The starting design was an antibody Fv modelled against a loop-rich face of the catalytic domain of YqjB, a putative L,D-transpeptidase from Bacillus subtilis.

Target: PYVIVNKRTNELAVILDNKVEGVYSVATGKTDDLTPEGEFSVTVKAENPYYRKKNIEGGSPDNPLGARWIGFDAKGTDGRIYGIHGTNREESVGKFVSNGCIRMHNDEVVHLFQTIPVGTRVLIT

Starting design: VH: QITLKESGPTLVKPTQTLTLTCTVSGFDLTDHSVNWIRQPPGKALEWLGVIWASGKGYYNAAFMSRLTITKDNSKNQVVLTMNNMDPVDTATYYCARTPEYTDDYGFEYWGQGTLVTVSS VL: DIQMTQSPSSLSASVGDRVTITCKASQDIDRFLAWYQQKPGKAPKLLIYDADTLHTGVPDRFSGSGYGTDFTFTISSLQPEDIATYFCQQDDTVQSTFGQGTKLEIK

All structures and binding effects described are model predictions, and experiments might show otherwise. Numbering is sequential along each chain; binder residues are marked VH or VL, and unmarked residues belong to the target.

VH Trp52 lay against the target's Lys54, Ile56 and Asp62, while VH Ala53 and VH Ser54 hydrogen-bonded to Asp62. The VL loops met Lys53 through Asn55, and the third VH loop reached Ser92, Val97 and Asn99.

## Design 1

Changing VL Phe32 to Asn and VL Thr93 to Asp was predicted to diminish binding greatly. The phenylalanine had rested against Lys53, which the threonine only grazed. No reliable pose emerged to explain the loss.

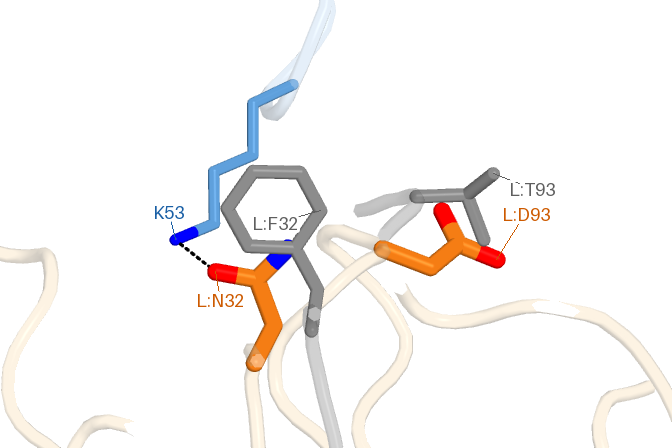
VL Phe32 to Asn and VL Thr93 to Asp beside Lys53, with old side chains gray, new ones orange and target residues blue. In every panel, a dashed line is a polar contact in that particular model; a bond that most other predictions lack is treated as absent in the text.

## Design 2

VH Glu100 to Trp with VL Asp91 to Glu was computed to be highly unfavorable. VH Glu100 had skimmed Arg89, and VL Asp91 had formed a salt bridge with Lys54. Either larger side chain may have fitted poorly, but the complex could not be modelled with confidence.

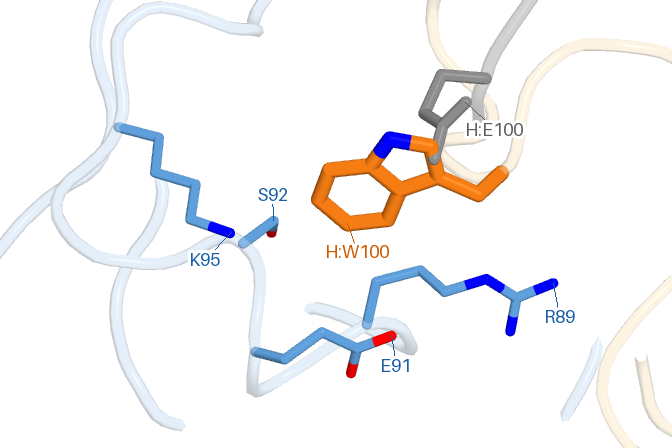
VH Glu100 to Trp near Arg89, Glu91, Ser92 and Lys95.

## Design 3

Together, VH Trp52 to His and VH Ser54 to Trp were predicted to be severely damaging. The changes removed a broad aromatic surface and a hydroxyl bonded to Asp62, either of which might explain why no convincing pose remained.

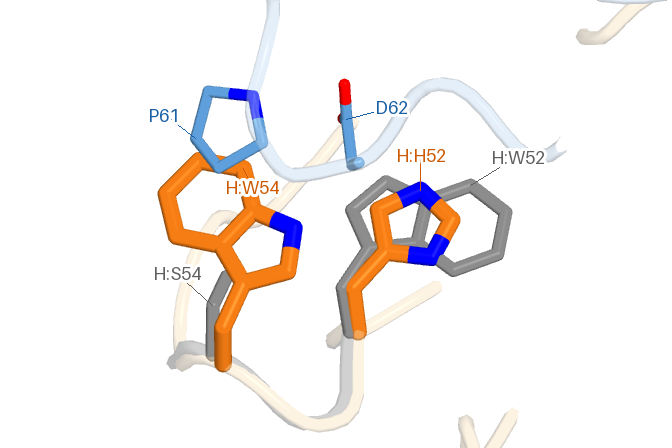
VH Trp52 to His and VH Ser54 to Trp near Pro61 and Asp62, with the old binder overlaid on the new pose.

## Design 4

VL Thr93 to Asp and VL Ser96 to Asp were predicted to be tolerated, without benefit. VL Asp96 gained a salt bridge to Lys54, while VL Asp93 stayed peripheral. VH Tyr105 also moved from Asn99 to Tyr51 and Lys54, so gains and losses may have cancelled. The starting design remained the parent sequence.

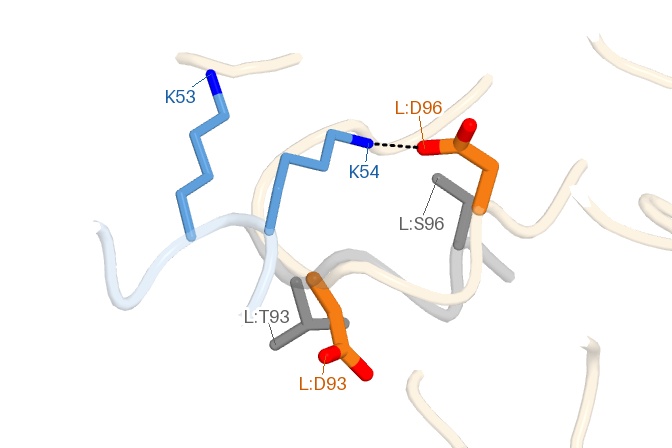
VL Thr93 to Asp and VL Ser96 to Asp beside Lys53 and Lys54.

## Design 5

With VH Tyr58 changed to Gln and VH Tyr105 to His, the Fv was predicted to bind slightly more tightly. VH Gln58 gave up the hydrogen bond and packing with Asn55. Where VH Tyr105 had leaned on Asn99, histidine hydrogen-bonded to both Asn99 and Lys53 and lay against the lysine, perhaps outweighing that loss. This became the parent sequence.

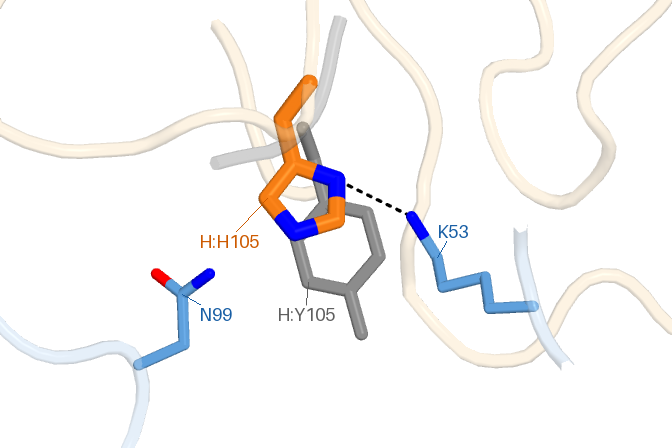
VH Tyr105 to His with Lys53 and Asn99.

## Design 6

VH Gln58 to Tyr plus VL Ser96 to Asp was expected to reduce affinity. Tyrosine recovered its contacts with Asn55, but the aspartate only brushed Lys54, and contacts around Arg89 rearranged. A carboxylate without a firm partner may have cost more to desolvate than it returned.

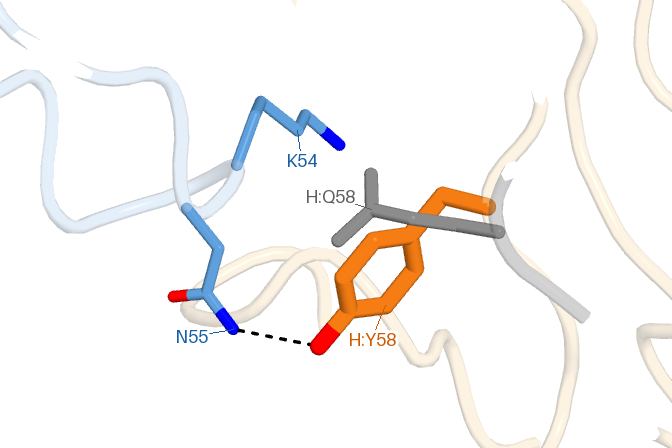
VH Gln58 to Tyr beside Lys54 and Asn55.

## Design 7

Pairing VH Gln58 to Tyr with VL Phe32 to Asn was predicted to diminish binding sharply. As in design 1, the ring against Lys53 was gone and no dependable pose was found, although neither design isolated that change.

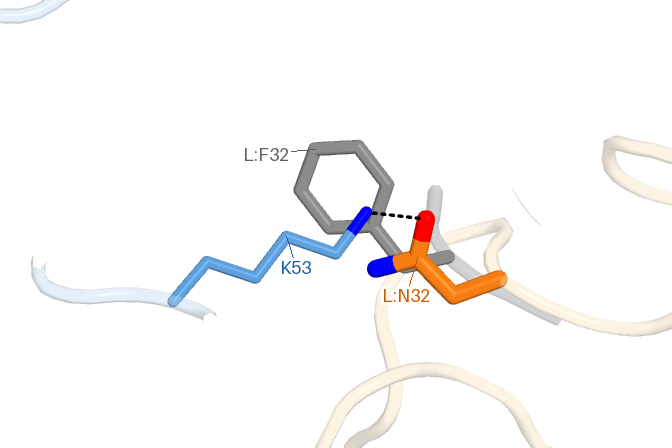
VL Phe32 to Asn beside Lys53.

## Design 8

VL Arg31 to Gln and the framework change VL Tyr49 to Asp were computed to be unfavorable. The aspartate replaced packing against Lys30 with a salt bridge, while the glutamine lost arginine's hydrogen bond to the Asn99 backbone. VH Trp52 also left Lys54, and VH Ser54 lost a bond to Asp62. The new charge pairing apparently could not compensate.

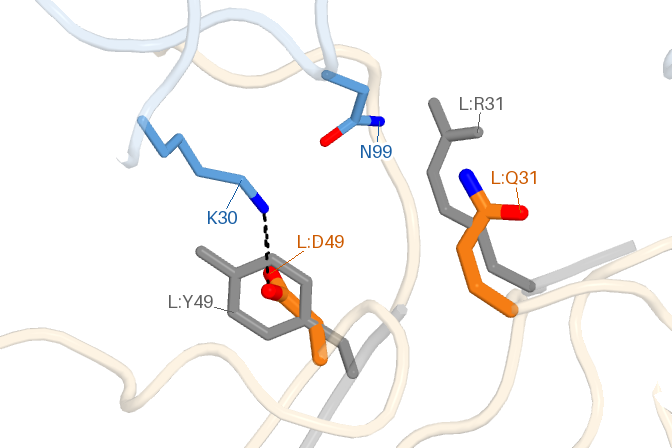
VL Tyr49 to Asp and VL Arg31 to Gln with Lys30 and Asn99.

## Design 9

The design changing VH His32 to Ser and VL Arg31 to Phe was predicted to bind far more weakly. The old side chains had hydrogen-bonded to Arg89 and the Asn99 backbone, respectively. Serine is shorter and phenylalanine has no side-chain donor, but the pose was too uncertain to confirm either explanation.

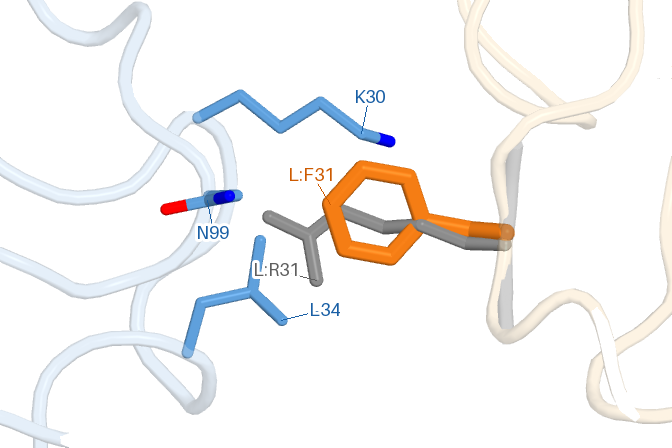
VL Arg31 to Phe near Lys30, Leu34 and Asn99, with the old binder overlaid on the new pose.

## Design 10

Changing VH His32 to Glu and VH Lys56 to Tyr was expected to reduce affinity. Glutamate turned the hydrogen bond with Arg89 into a salt bridge, and VH position 56 remained marginal. However, VH Asp31 approached the like-charged Glu91 and VL Tyr49 slipped off Lys30, possibly outweighing the gain.

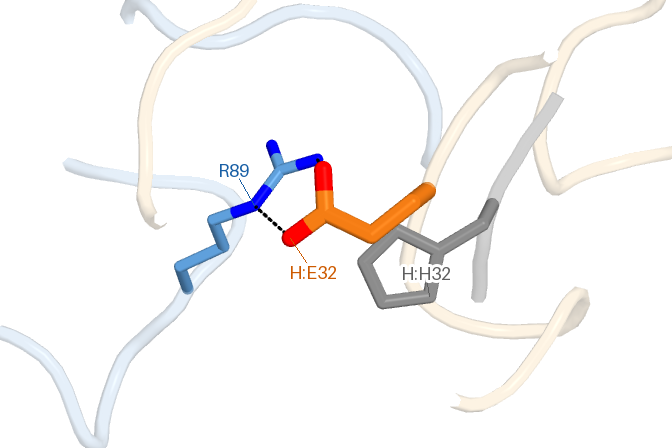
VH His32 to Glu beside Arg89.

## Design 11

VH Gln58 to Tyr with VL Thr93 to Asp was predicted to boost binding, and both were carried forward. Tyrosine again bonded to and rested on Asn55. Arg89 exchanged its bond to VH His32 for a salt bridge with VH Glu100 and packing with VH Tyr101. Design 6 had shared these features, suggesting that aspartate suited VL position 93 better than 96, though its glancing contact with Lys53 did not show why.

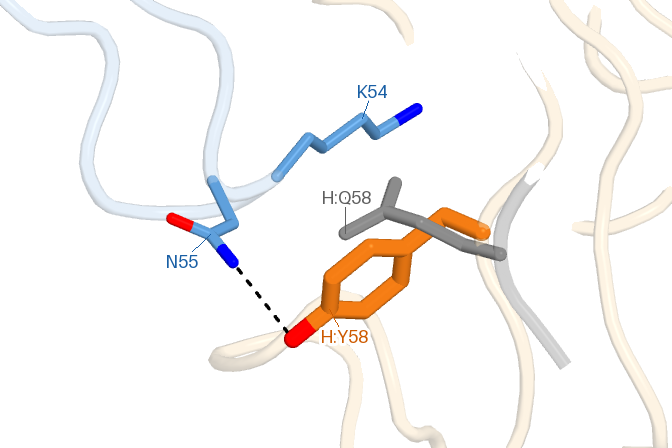
VH Gln58 to Tyr with Lys54 and Asn55.

## Design 12

VH Thr102 to Glu and VL Phe32 to Asn were expected to enhance affinity, giving a new parent sequence. Glutamate kept threonine's backbone bond to Lys54 and contact with Pro64, adding packing and a salt bridge with the lysine. Asparagine hydrogen-bonded to Lys53 in place of ring packing, although other contacts with Lys53 were lost. Given designs 1 and 7, the value of VL Asn32 probably depended on its surroundings.

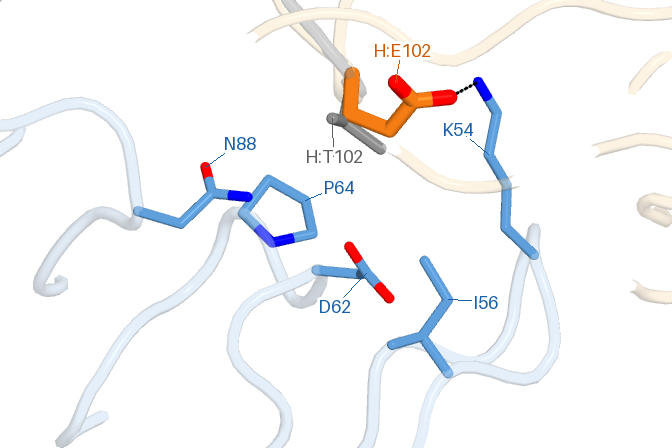
VH Thr102 to Glu among Lys54, Ile56, Asp62, Pro64 and Asn88.

## Design 13

VH Tyr101 to Met with VL Asn32 to Asp was predicted to be very damaging. Tyrosine had spanned Arg89, Ser92, Val97 and Arg103, whereas methionine met only Glu91. VL Asp32 formed a salt bridge with Lys53, but the pose shifted and VH Glu100 lost its bridge to Arg89. The ring may have helped to seat the loop.

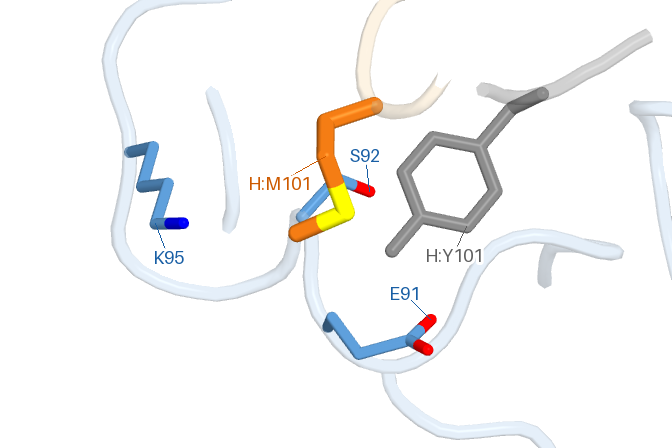
VH Tyr101 to Met near Glu91, Ser92 and Lys95, with the old binder overlaid on the new pose.

## Design 14

Changing VH His105 to Phe and VL Asp93 to Thr was computed to be strongly unfavorable. Phenylalanine settled against Tyr51, Lys53 and Lys54, giving up histidine's hydrogen bond to Lys53 and contact with Asn99. Threonine removed a negative charge near the lysines. Both changes plausibly weakened the polar match to this basic loop.

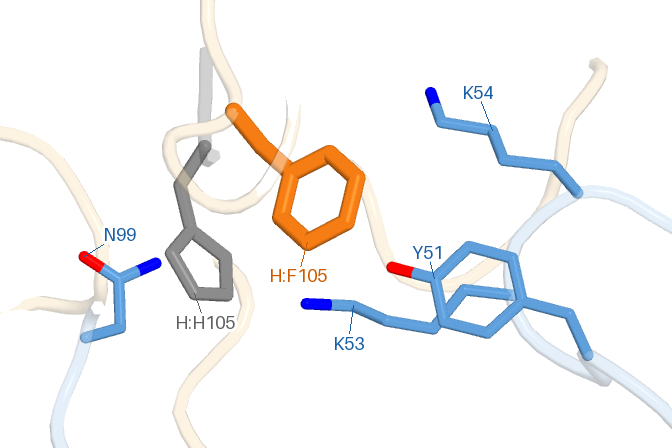
VH His105 to Phe with Tyr51, Lys53, Lys54 and Asn99.

## Design 15

With VH Glu100 changed to Asn and VL Val94 to Gln, the Fv was predicted to bind much more weakly. The changes removed the charge paired with Arg89 and a compact nonpolar group against Lys54. No trustworthy pose showed what replaced those contacts.

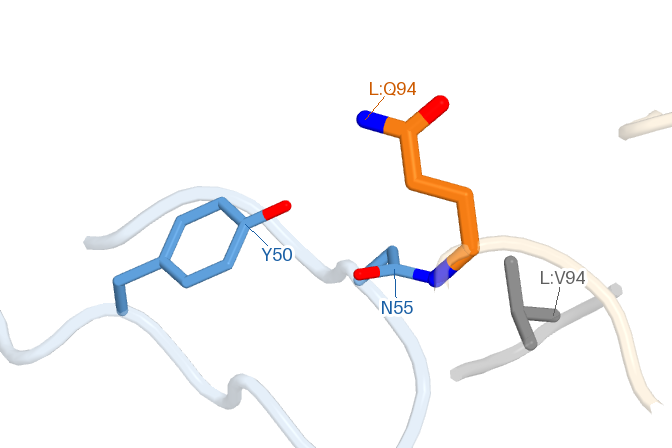
VL Val94 to Gln near Tyr50 and Asn55, with the old binder overlaid on the new pose.

## The resulting design

Design 12 was the best overall, predicted to bind far more tightly than the start, with moderate confidence in its modelled interface. It differed from the start by VH Thr102 to Glu, VH Tyr105 to His, VL Phe32 to Asn and VL Thr93 to Asp.

Final design: VH: QITLKESGPTLVKPTQTLTLTCTVSGFDLTDHSVNWIRQPPGKALEWLGVIWASGKGYYNAAFMSRLTITKDNSKNQVVLTMNNMDPVDTATYYCARTPEYEDDHGFEYWGQGTLVTVSS VL: DIQMTQSPSSLSASVGDRVTITCKASQDIDRNLAWYQQKPGKAPKLLIYDADTLHTGVPDRFSGSGYGTDFTFTISSLQPEDIATYFCQQDDDVQSTFGQGTKLEIK

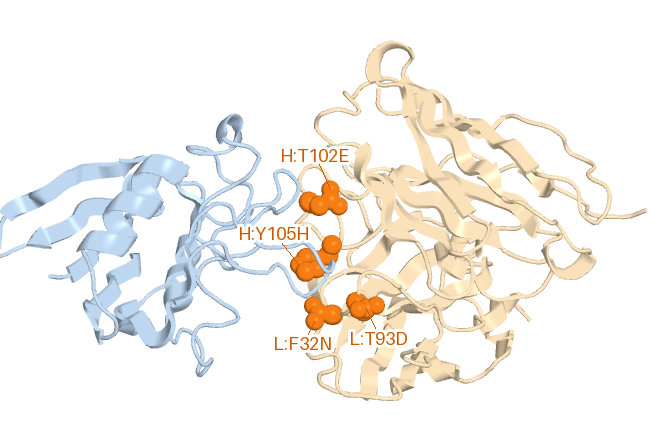
The whole final complex, with the target pale blue, the binder pale orange and side chains that differ from the start as orange spheres.

The predictions favored an acidic third VH loop facing the target's basic side chains: VH Glu100 with Arg89, VH Glu102 with Lys54, VH Asp103 with Arg103 and VH Asp104 with Lys30. They also favored aromatic packing from VH Trp52, VH Tyr58 and VH Tyr101, and a small hydrogen-bonding residue at VH position 54. Around Arg52 to Lys54, the preferred combination was polar VH His105 and VL Asn32, acidic VL Asp92 and VL Asp93, and compact VL Val94, with the asparagine faring well only in a background containing VH Glu102 and VL Asp93.

Because changes came in pairs, individual contributions remained uncertain. Still, the predictions argued against replacing the rings at VH positions 52 and 101, removing VL Arg31, or adding salt bridges at the expense of existing packing and hydrogen bonds.